How can an antibody grip a surface where charged arginines sit among aromatic rings and exposed backbone? Charges need partners or water, rings offer flat faces for packing, and backbone hydrogen bonds demand precise geometry. A bacterial helix-turn-helix transcriptional regulator poses this problem.

Target: MKSFGQVLRDARKKAGLTQRELAARLKREDGRPVDPPYLNAVEHDHRYPPDDYLIEQMAKIVGISPDVLYFHANRQPPDVKTEANQERVEAAYRAFRSALGVKLTGKRK

The binder is an antibody Fv with a heavy chain (HC) and a light chain (LC), each numbered sequentially.

Starting binder: VH: QVQLVQSGAEVKKPGASVKVSCKASGYTLFFQIISWVRQAPGQGLEWMGWIKGLIGTTNYAQKLQGRVTMTTDTSTSTAYMELRSLRSDDTAVYYCARIGNNGSGGMILWGRGTLVTVSS VL: DIQMTQSPSSVSASVGDRVTITCRASQGIDDYLAWYQQKPGKAPKLLIYAASNLESGVPSRFSGSGSGTDFTLTISSLQPEDFATYYCQQPYITPSTFGGGTKVEIK

Structure prediction before any mutation:
């Protein structure tokens, strides 16, 4: 499975952007641009994924769904509410594994 | 409300392995990154690595590469850290901690720690 | 690897004192610095993230400042519950590293 950094790098290259060009188009919440060394660390998985504010911009600029980046960030997208009902959570797990083609084998029920 | 519950203390001989567990409440591990940090007696904190709770990708401290394995079991909301080829200087309290979602890398929630003692 | 140099290693202080702890990174880490408090026998507790942002539930007497390589944690008026060891951490680039700690103890 590709890492967050690999997914972002591949999408950036497909969009025809250098790291410097992508970093210059990204803005932190305080308005400062993202430094190229930060973006390089993200793409090489040398730091954990950015905040939601940056993820949304990255996805838009490189032309992929932000859900792809949230998945590889291991992060619940902001518009997905945490479900407290255990039966619904278990059903969501089954649907999620099925959508990814993961077989339910072994000791998991 | 969310808790990280760690397994109990362990005593090991040099050359053995230890596997520490860290159980998260409900399905919260699904959307969490879990970091592991250790602290030798009377010493400071040492980062060991992190694991993404659902997708299982890891990043290990280079000094531990080859000796450490971090895994998760999403069906039980449990993260594991296994350290192999134990040495006496691996004696430490081992913490799991959740990394927050704000991109800062801050460890917002910590387990109570698991003492691992390595002695002959 | 980014080395974090924390000073002083210990501070003797009285309730009501202003306490300042410094942390220096061996290379620039922007504002990616966290501060933790640890009491004996307990896990660390996050106080400050991104150099200057107070974690929820942390008293306003704690403040953080700095960017680049030089960072400061300040306790404006020390309280009895603040006697603890404080650690800085750079979570900017792996391996994440901690400062050596500053023990704040009763004078």
């Amino acid at each position: 499975m590709k890492s967050f950094g690999q997914v972002l790098r591949d999408a950036r290259k497909k969009a025809g952007l250098t790291q410097r060009e992508l970093a210059a188009r990204l803005k932190r919440e305080d308005g400062r641009p993202v430094d190229p060394p930060y973006l390089n660390a993200v793409e090489h998985d040398h730091r954990y994924p950015p905040d939601d504010y940056l993820i949304e911009q990255m996805a838009k600029i490189v032309g992929i769904s932000p859900d792809v980046l949230y998945f590889h960030a291991n992060r619940q997208p902001p518009d997905v509410k945490t479900e407290a009902n255990q039966e619904r959570v278990e059903a969501a797990y089954r649907a999620f594994r099925s959508a990814l083609g993961v077989k339910l084998t072994g000791k998991r029920k | 409300q969310v808790q990280l519950v760690q397994s109990g203390a362990e005593v090991k001989k040099p050359g053995a392995s230890v596997k520490v567990s860290c159980k998260a409440s409900g399905y919260t591990l699904f959307f969490q990154i879990i970091s592991w940090v250790r602290q030798a007696p009377g010493q400071g904190l040492e980062w060991m690595g992190w694991i993404k709770g659902l997708i299982g990708t890891t990043n290990y401290a280079q000094k531990l590469q080859g000796r450490v394995t971090m895994t998760t079991d999403t069906s039980t909301s449990t993260a594991y850290m296994e350290l192999r080829s134990l040495r006496s200087d691996d004696t430490a309290v081992y913490y799991c901690a959740r990394i927050g979602n704000n991109g800062s890398g801050g460890m917002i929630l910590w387990g109570r720690g698991t003492l691992v003692t390595v002695s002959s | 690897d980014i080395q974090m140099t924390q000073s002083p290693s210990s501070v003797s202080a009285s309730v009501g004192d202003r306490v300042t702890i410094t942390c220096r990174a061996s290379q620039g880490i922007d504002d990616y610095l966290a501060w933790y408090q640890q009491k004996p026998g307990k896990a660390p507790k996050l106080l400050i993230y991104a150099a200057s942002n107070l974690e929820s539930g942390v008293p306003s007497r704690f403040s953080g400042s700095g960017s680049g390589t030089d960072f400061t944690l300040t306790i404006s008026s020390l309280q009895p519950e603040d006697f603890a060891t404080y650690y800085c951490q750079q979570p900017y680039i792996t391996p994440s590293t901690f400062g050596g700690g500053t023990k704040v103890e009763i004078k």

The structures, and every verdict on whether binding rises, falls or holds, come from computation rather than measurement. Each mutant is built on and compared with the reference, the best design so far. Binder residues are marked HC or LC, and unmarked residues belong to the target.

## Mutant 1: HC 30 and 54

Would the binder hold the target more firmly with HC p.Phe30Leu/p.Leu54Arg?

Prediction: no, less firmly. In the reference, both residues hydrogen-bond to Asn74 through their backbones, and HC Phe30 packs against Tyr93. The mutant cannot be placed reliably, so neither substitution can be singled out.

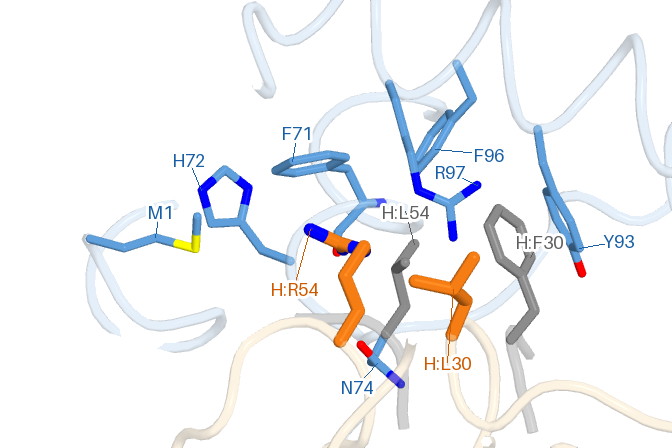
HC p.Phe30Leu/p.Leu54Arg near Phe71, Asn74, Tyr93 and Arg97, with old side chains gray, new ones orange and target residues blue. Each close-up shows one of several predicted models, with close polar atoms joined by dashes; only those that persist from model to model count as bonds in the text.

## Mutant 2: HC 104 and 105

Does HC p.Ser104Met/p.Gly105Ala leave the target more tightly bound?

Prediction: no, less tightly. In CDR-H3, HC Ser104 has no lasting contact and HC Gly105 only grazes Tyr48. Added bulk may disturb the loop, but the mutant's position is too uncertain to tell.

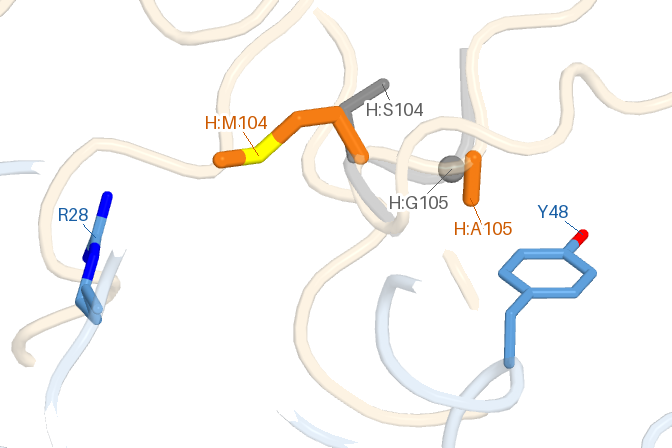
HC p.Ser104Met/p.Gly105Ala with Arg28 and Tyr48.

## Mutant 3: LC 94

Would LC p.Thr94Phe hurt the binder's grip?

Prediction: no, it would improve it. This CDR-L3 position gives up threonine's side-chain hydrogen bond to the His46 backbone but keeps its main-chain bond, and its packing spreads from His46 to Arg47 and Tyr48. The broad ring apparently outweighs both that loss and LC Pro91's lost contacts with Arg47 and Tyr48. This mutant becomes the reference.

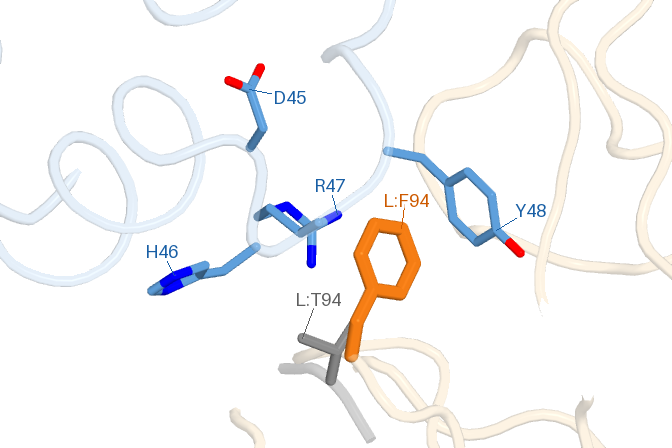
LC p.Thr94Phe beside His46, Arg47 and Tyr48.

## Mutant 4: HC 105 and LC 94

Is binding diminished by HC p.Gly105Asp with LC p.Phe94Ile?

Prediction: yes, diminished. HC Asp105 gains a salt bridge to Arg47 and packs against Tyr48, while LC Ile94 no longer reaches Tyr48. Either substitution could be responsible, but a new salt bridge evidently does not guarantee a gain.

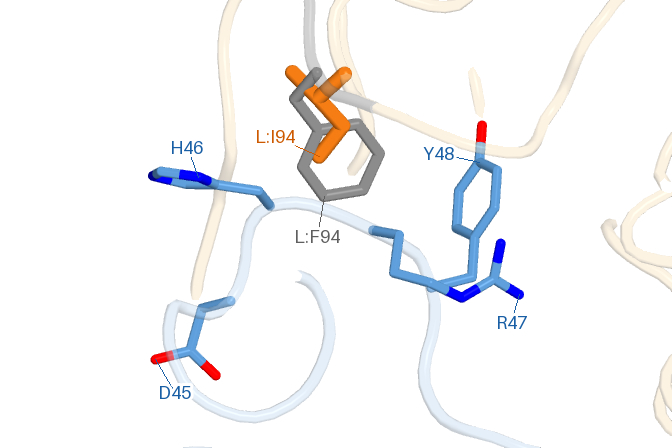
LC p.Phe94Ile beside His46, Arg47 and Tyr48.

## Mutant 5: HC 31 and LC 94

True or false: with HC p.Phe31Gly and LC p.Phe94Lys, the binder falls short of the reference.

Prediction: true, it binds far less well. Two rings disappear, one from Gln76 and one from the His46 to Tyr48 loop. No dependable pose emerges, though lysine's charge near Arg47 may add to the cost.

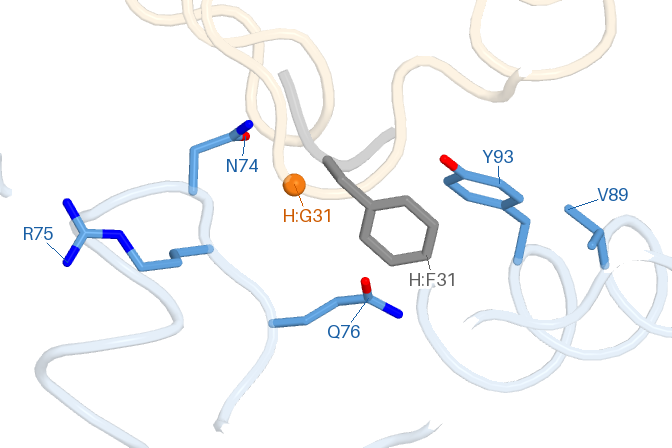
HC p.Phe31Gly near Arg75, Gln76 and Tyr93.

## Mutant 6: LC 93 and 94

If the binder carried LC p.Ile93Gln/p.Phe94Gln, would it hold on more firmly?

Prediction: no, far less firmly. Both original side chains rest against His46. Flexible, polar glutamines are plausibly poor replacements for that nonpolar surface, although the mutant's contacts remain unresolved.

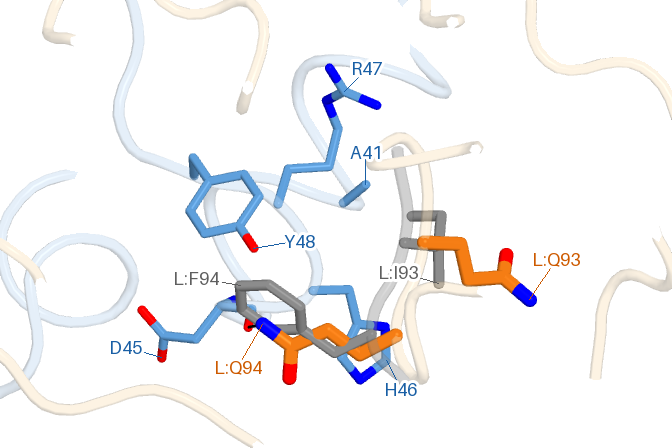
LC p.Ile93Gln/p.Phe94Gln near Ala41, His46, Arg47 and Tyr48.

## Mutant 7: HC 27 and LC 31

Do you expect HC p.Tyr27Arg with LC p.Asp31Glu to tighten binding?

Prediction: no, it stays about the same. HC position 27 loses its packing against Gln86 and Val89, while LC Glu31 preserves the salt bridge to Arg32. The tyrosine's contacts appear dispensable, and neither substitution is kept.

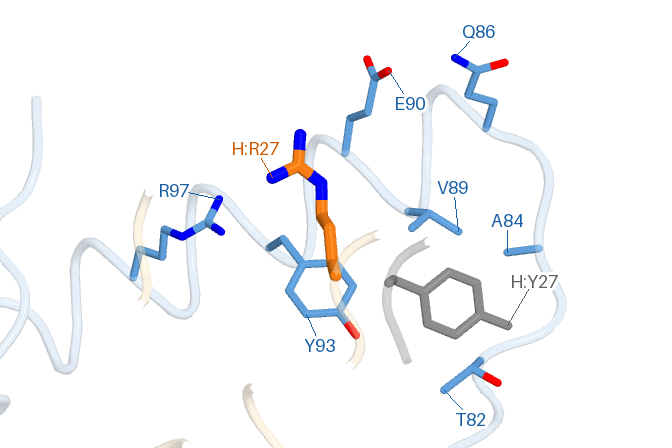
HC p.Tyr27Arg near Gln86, Val89 and Glu90.

## Mutant 8: HC 56 and 105

Would HC p.Gly56Ser/p.Gly105Thr harm the grip?

Prediction: yes, it would weaken it. HC Thr105 packs against the Tyr48 ring that glycine only brushes. HC position 56 makes no stable contact either way, but neighboring HC Ile55 loses its backbone hydrogen bond to Asn74. Replacing glycines may restrict backbone shapes these loops need.

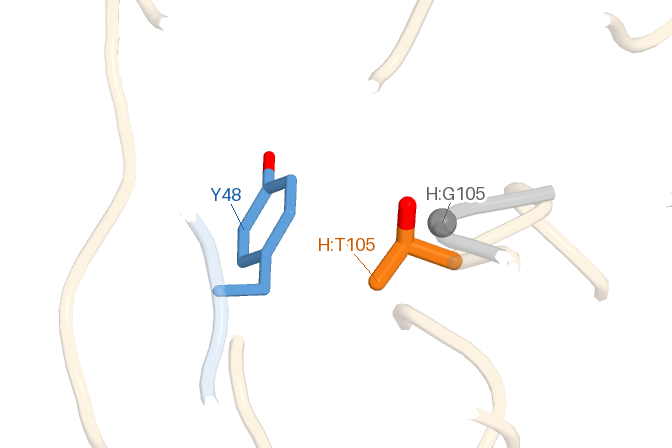
HC p.Gly105Thr beside Tyr48.

## Mutant 9: HC 106 and LC 30

Does binding decline with HC p.Gly106Ala and LC p.Asp30Ile?

Prediction: no, it is greatly enhanced. In CDR-L1, position 30 trades a salt bridge to Arg32 for packing against Asp35, and LC Asp31 gains a bridge to Arg28. Removing a negative charge near Asp35 may help. HC position 106 stays out of contact but could shape its loop, so the credit cannot be divided. Both substitutions enter the reference.

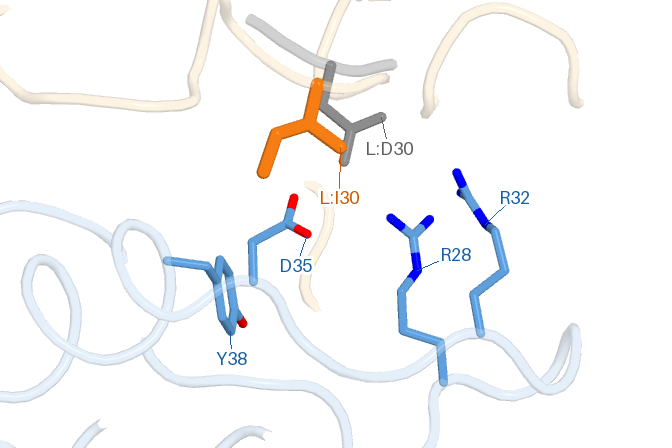
LC p.Asp30Ile among Arg28, Arg32, Asp35 and Tyr38.

## Mutant 10: LC 31

True or false: LC p.Asp31Gln makes the binder less effective than the reference.

Prediction: false, it binds about as well. Aspartate bridges Arg28 and Arg32, whereas neutral glutamine merely skims Arg28. These bridges may contribute little because water competes for the charges. The reference stands.

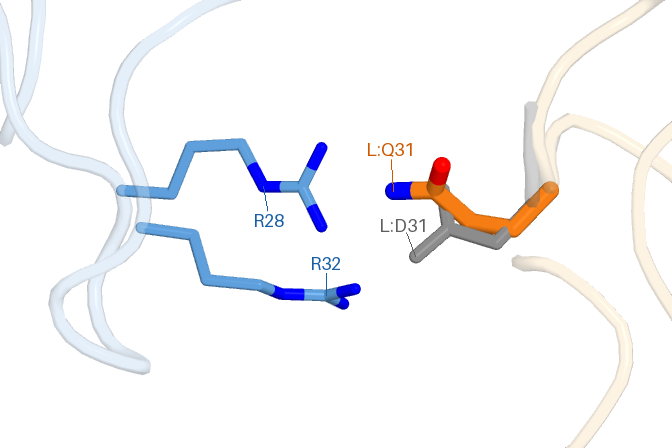
LC p.Asp31Gln with Arg28 and Arg32.

## Mutant 11: HC 56 and LC 93

Would HC p.Gly56Ser with LC p.Ile93Thr give a firmer hold?

Prediction: no, a much weaker one. HC Gly56 only grazes Thr105, as LC Ile93 does Ala41 and His46, and the mutant has no trustworthy pose. Such light contacts do not explain so large a loss.

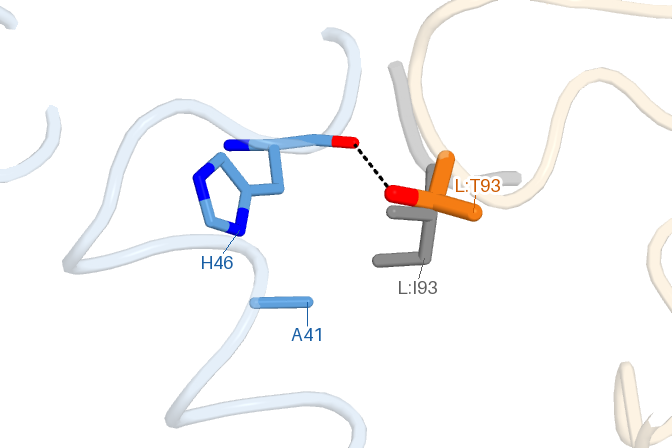
LC p.Ile93Thr near Ala41 and His46.

## Mutant 12: LC 31

What do you think: does LC p.Asp31Glu bind the target more firmly than the reference?

Prediction: no, about as firmly. The longer acid keeps the Arg28 bridge, loses the Arg32 bridge and approaches the like-charged Asp35. As with glutamine, the position seems tolerant, and aspartate stays.

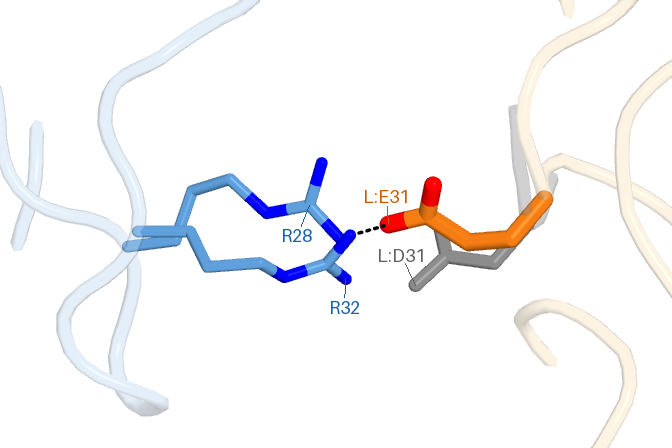
LC p.Asp31Glu with Arg28 and Arg32.

## Mutant 13: HC 30 and 101

Would HC p.Phe30Lys/p.Asn101Gln loosen the grip?

Prediction: no, binding should hold steady. HC position 30 keeps its backbone bond to Asn74 and exchanges packing on Val89, Glu90 and Tyr93 for a salt bridge to Glu90. HC Gln101 retains the Arg75 contact and adds a hydrogen bond to Lys81. Polar gains may offset lost packing, and the reference is unchanged.

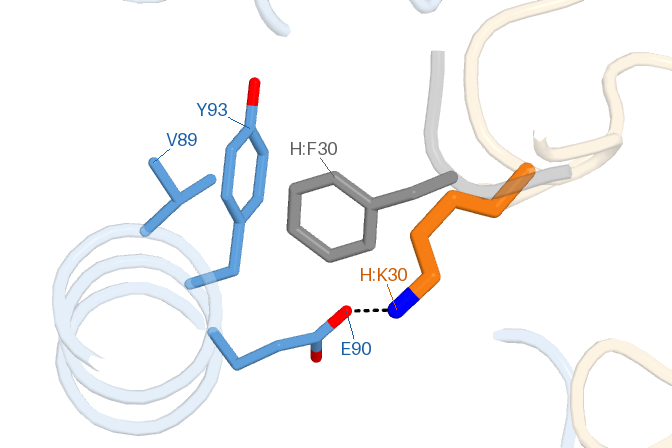
HC p.Phe30Lys near Val89, Glu90 and Tyr93.

## Mutant 14: HC 101 and 105

Is binding reduced in the HC p.Asn101Tyr/p.Gly105Thr mutant?

Prediction: yes, reduced. HC Tyr101 loses asparagine's contact with Arg75, while HC Thr105 again packs against Tyr48. Every mutant replacing HC Gly105 has fared worse, though always with a second substitution present.

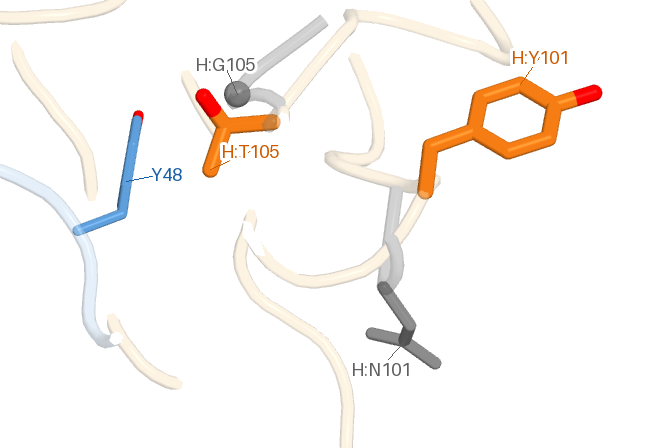
HC p.Asn101Tyr/p.Gly105Thr with Tyr48, the old binder overlaid on the new pose.

## Mutant 15: HC 104 and LC 94

True or false: with HC p.Ser104Gly and LC p.Phe94Leu, the binder no longer matches the reference.

Prediction: true, it binds much less well. Leucine touches the same three residues as phenylalanine, and HC position 104 still just brushes Arg47, so these contacts do not explain the drop. Packing lost elsewhere, including HC Ile33 on Tyr48 and HC Leu54 on Tyr93, may contribute.

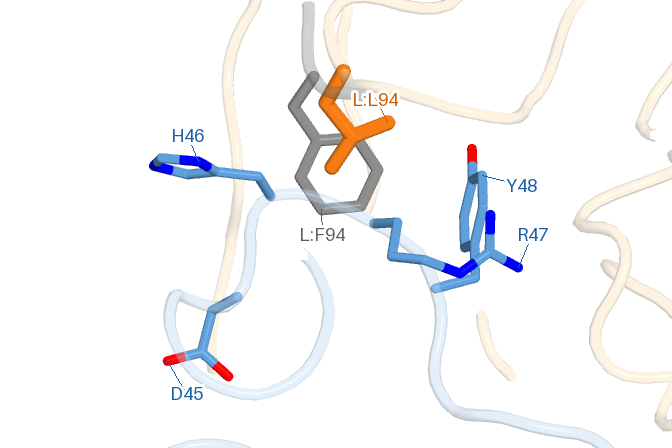
LC p.Phe94Leu beside His46, Arg47 and Tyr48.

## Mutant 16: HC 53 and 57

If the binder had HC p.Gly53Pro/p.Thr57Arg, would it cling more firmly?

Prediction: yes, more firmly. Where threonine has no steady partner, HC Arg57 hydrogen-bonds to the Met1 backbone and packs against Ser3. HC Pro53, like glycine, only skims Asn74, but it may stiffen CDR-H2, where HC Leu54 now packs against that asparagine. Either could drive the gain, and both join the reference.

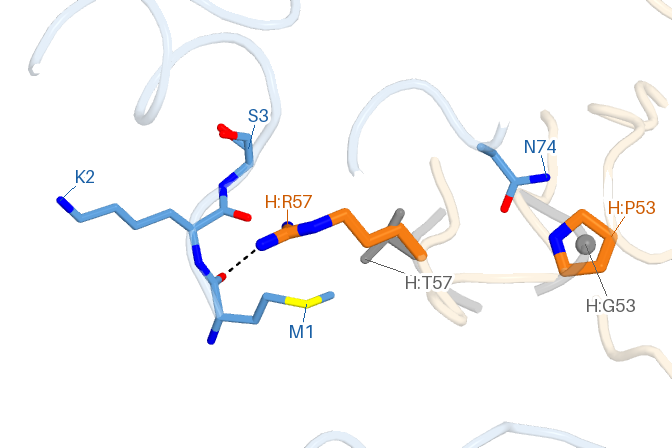
HC p.Gly53Pro/p.Thr57Arg near Met1, Ser3 and Asn74.

## Mutant 17: HC 54

Does HC p.Leu54Asp leave the target more securely bound?

Prediction: no, far less securely. Leucine nestles among Phe71, Asn74, Tyr93 and Arg97, with backbone hydrogen bonds to Asn74 and Arg97. Aspartate keeps only the packing on Asn74, and HC Ile55 loses Phe71 and His72. This niche seems to reject charge, consistent with the arginine in mutant 1.

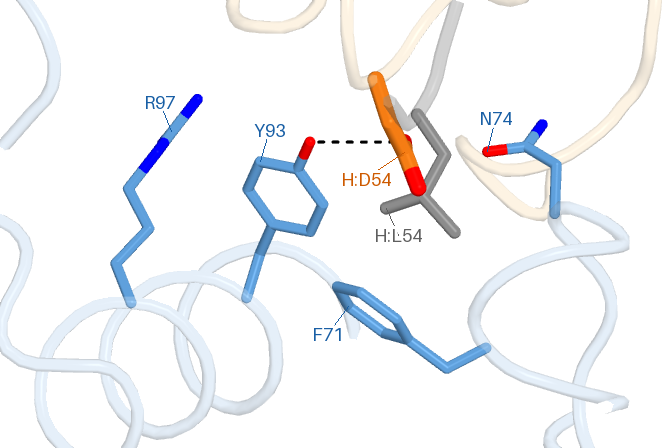
HC p.Leu54Asp among Phe71, Asn74, Tyr93 and Arg97.

## Mutant 18: LC 94

Would LC p.Phe94Met impair the grip?

Prediction: yes, it would weaken it. Methionine retains the main-chain bond to His46 and the packing on His46 and Arg47, but misses Tyr48. A rigid, flat ring probably fits this loop better than a flexible chain.

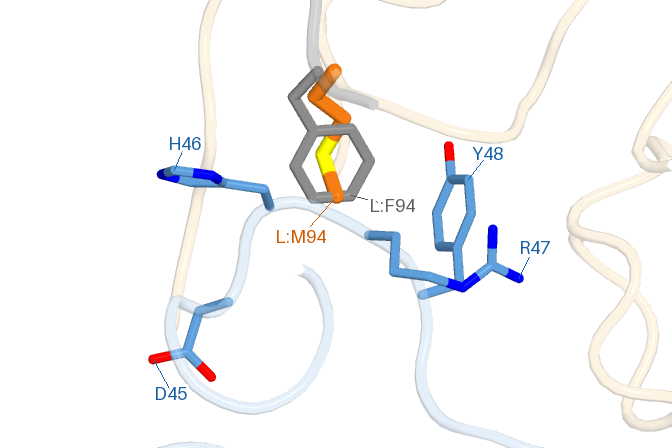
LC p.Phe94Met beside His46, Arg47 and Tyr48.

## What the target asks of a binder

The best design is mutant 16, predicted to bind far better than the start. It carries HC p.Gly53Pro/p.Thr57Arg/p.Gly106Ala and LC p.Asp30Ile/p.Thr94Phe.

Final binder: VH: QVQLVQSGAEVKKPGASVKVSCKASGYTLFFQIISWVRQAPGQGLEWMGWIKPLIGRTNYAQKLQGRVTMTTDTSTSTAYMELRSLRSDDTAVYYCARIGNNGSGAMILWGRGTLVTVSS VL: DIQMTQSPSSVSASVGDRVTITCRASQGIIDYLAWYQQKPGKAPKLLIYAASNLESGVPSRFSGSGSGTDFTLTISSLQPEDFATYYCQQPYIFPSTFGGGTKVEIK

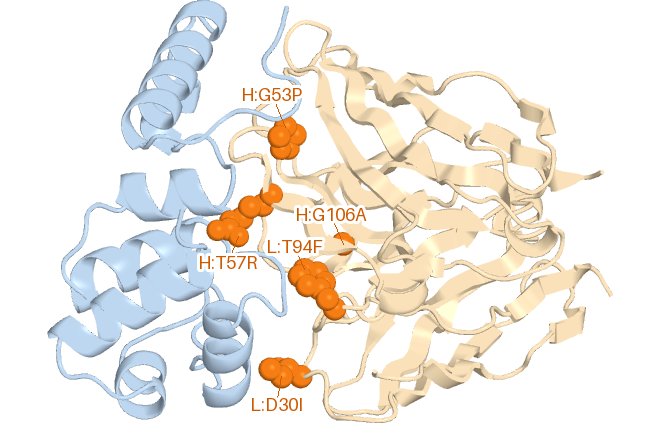
The final complex, with the target pale blue, the binder pale orange and side chains that differ from the start as orange spheres.

The predictions favor two anchors, each supported by single substitutions. One is an aromatic ring at LC 94, lying along His46, Arg47 and Tyr48. The other is nonpolar leucine at HC 54, among Phe71, Tyr93 and Arg97. Around them, the modelled interface uses binder backbone to hydrogen-bond with His46, Arg47 and Asn74, while HC Ile33, HC Trp50 and HC Ile99 pack against Tyr48.

On evidence from paired substitutions, the predictions also favor nonpolar LC Ile30 near Asp35 together with HC Ala106, and long HC Arg57 reaching Met1 together with HC Pro53. LC 31 accepts either acid or glutamine.

They disfavor charge at HC 54 and nonaromatic residues at LC 94. More tentatively, they argue against replacing HC Gly56 or HC Gly105, or making LC 93 polar. On this target, well-fitted packing is expected to matter more than extra salt bridges.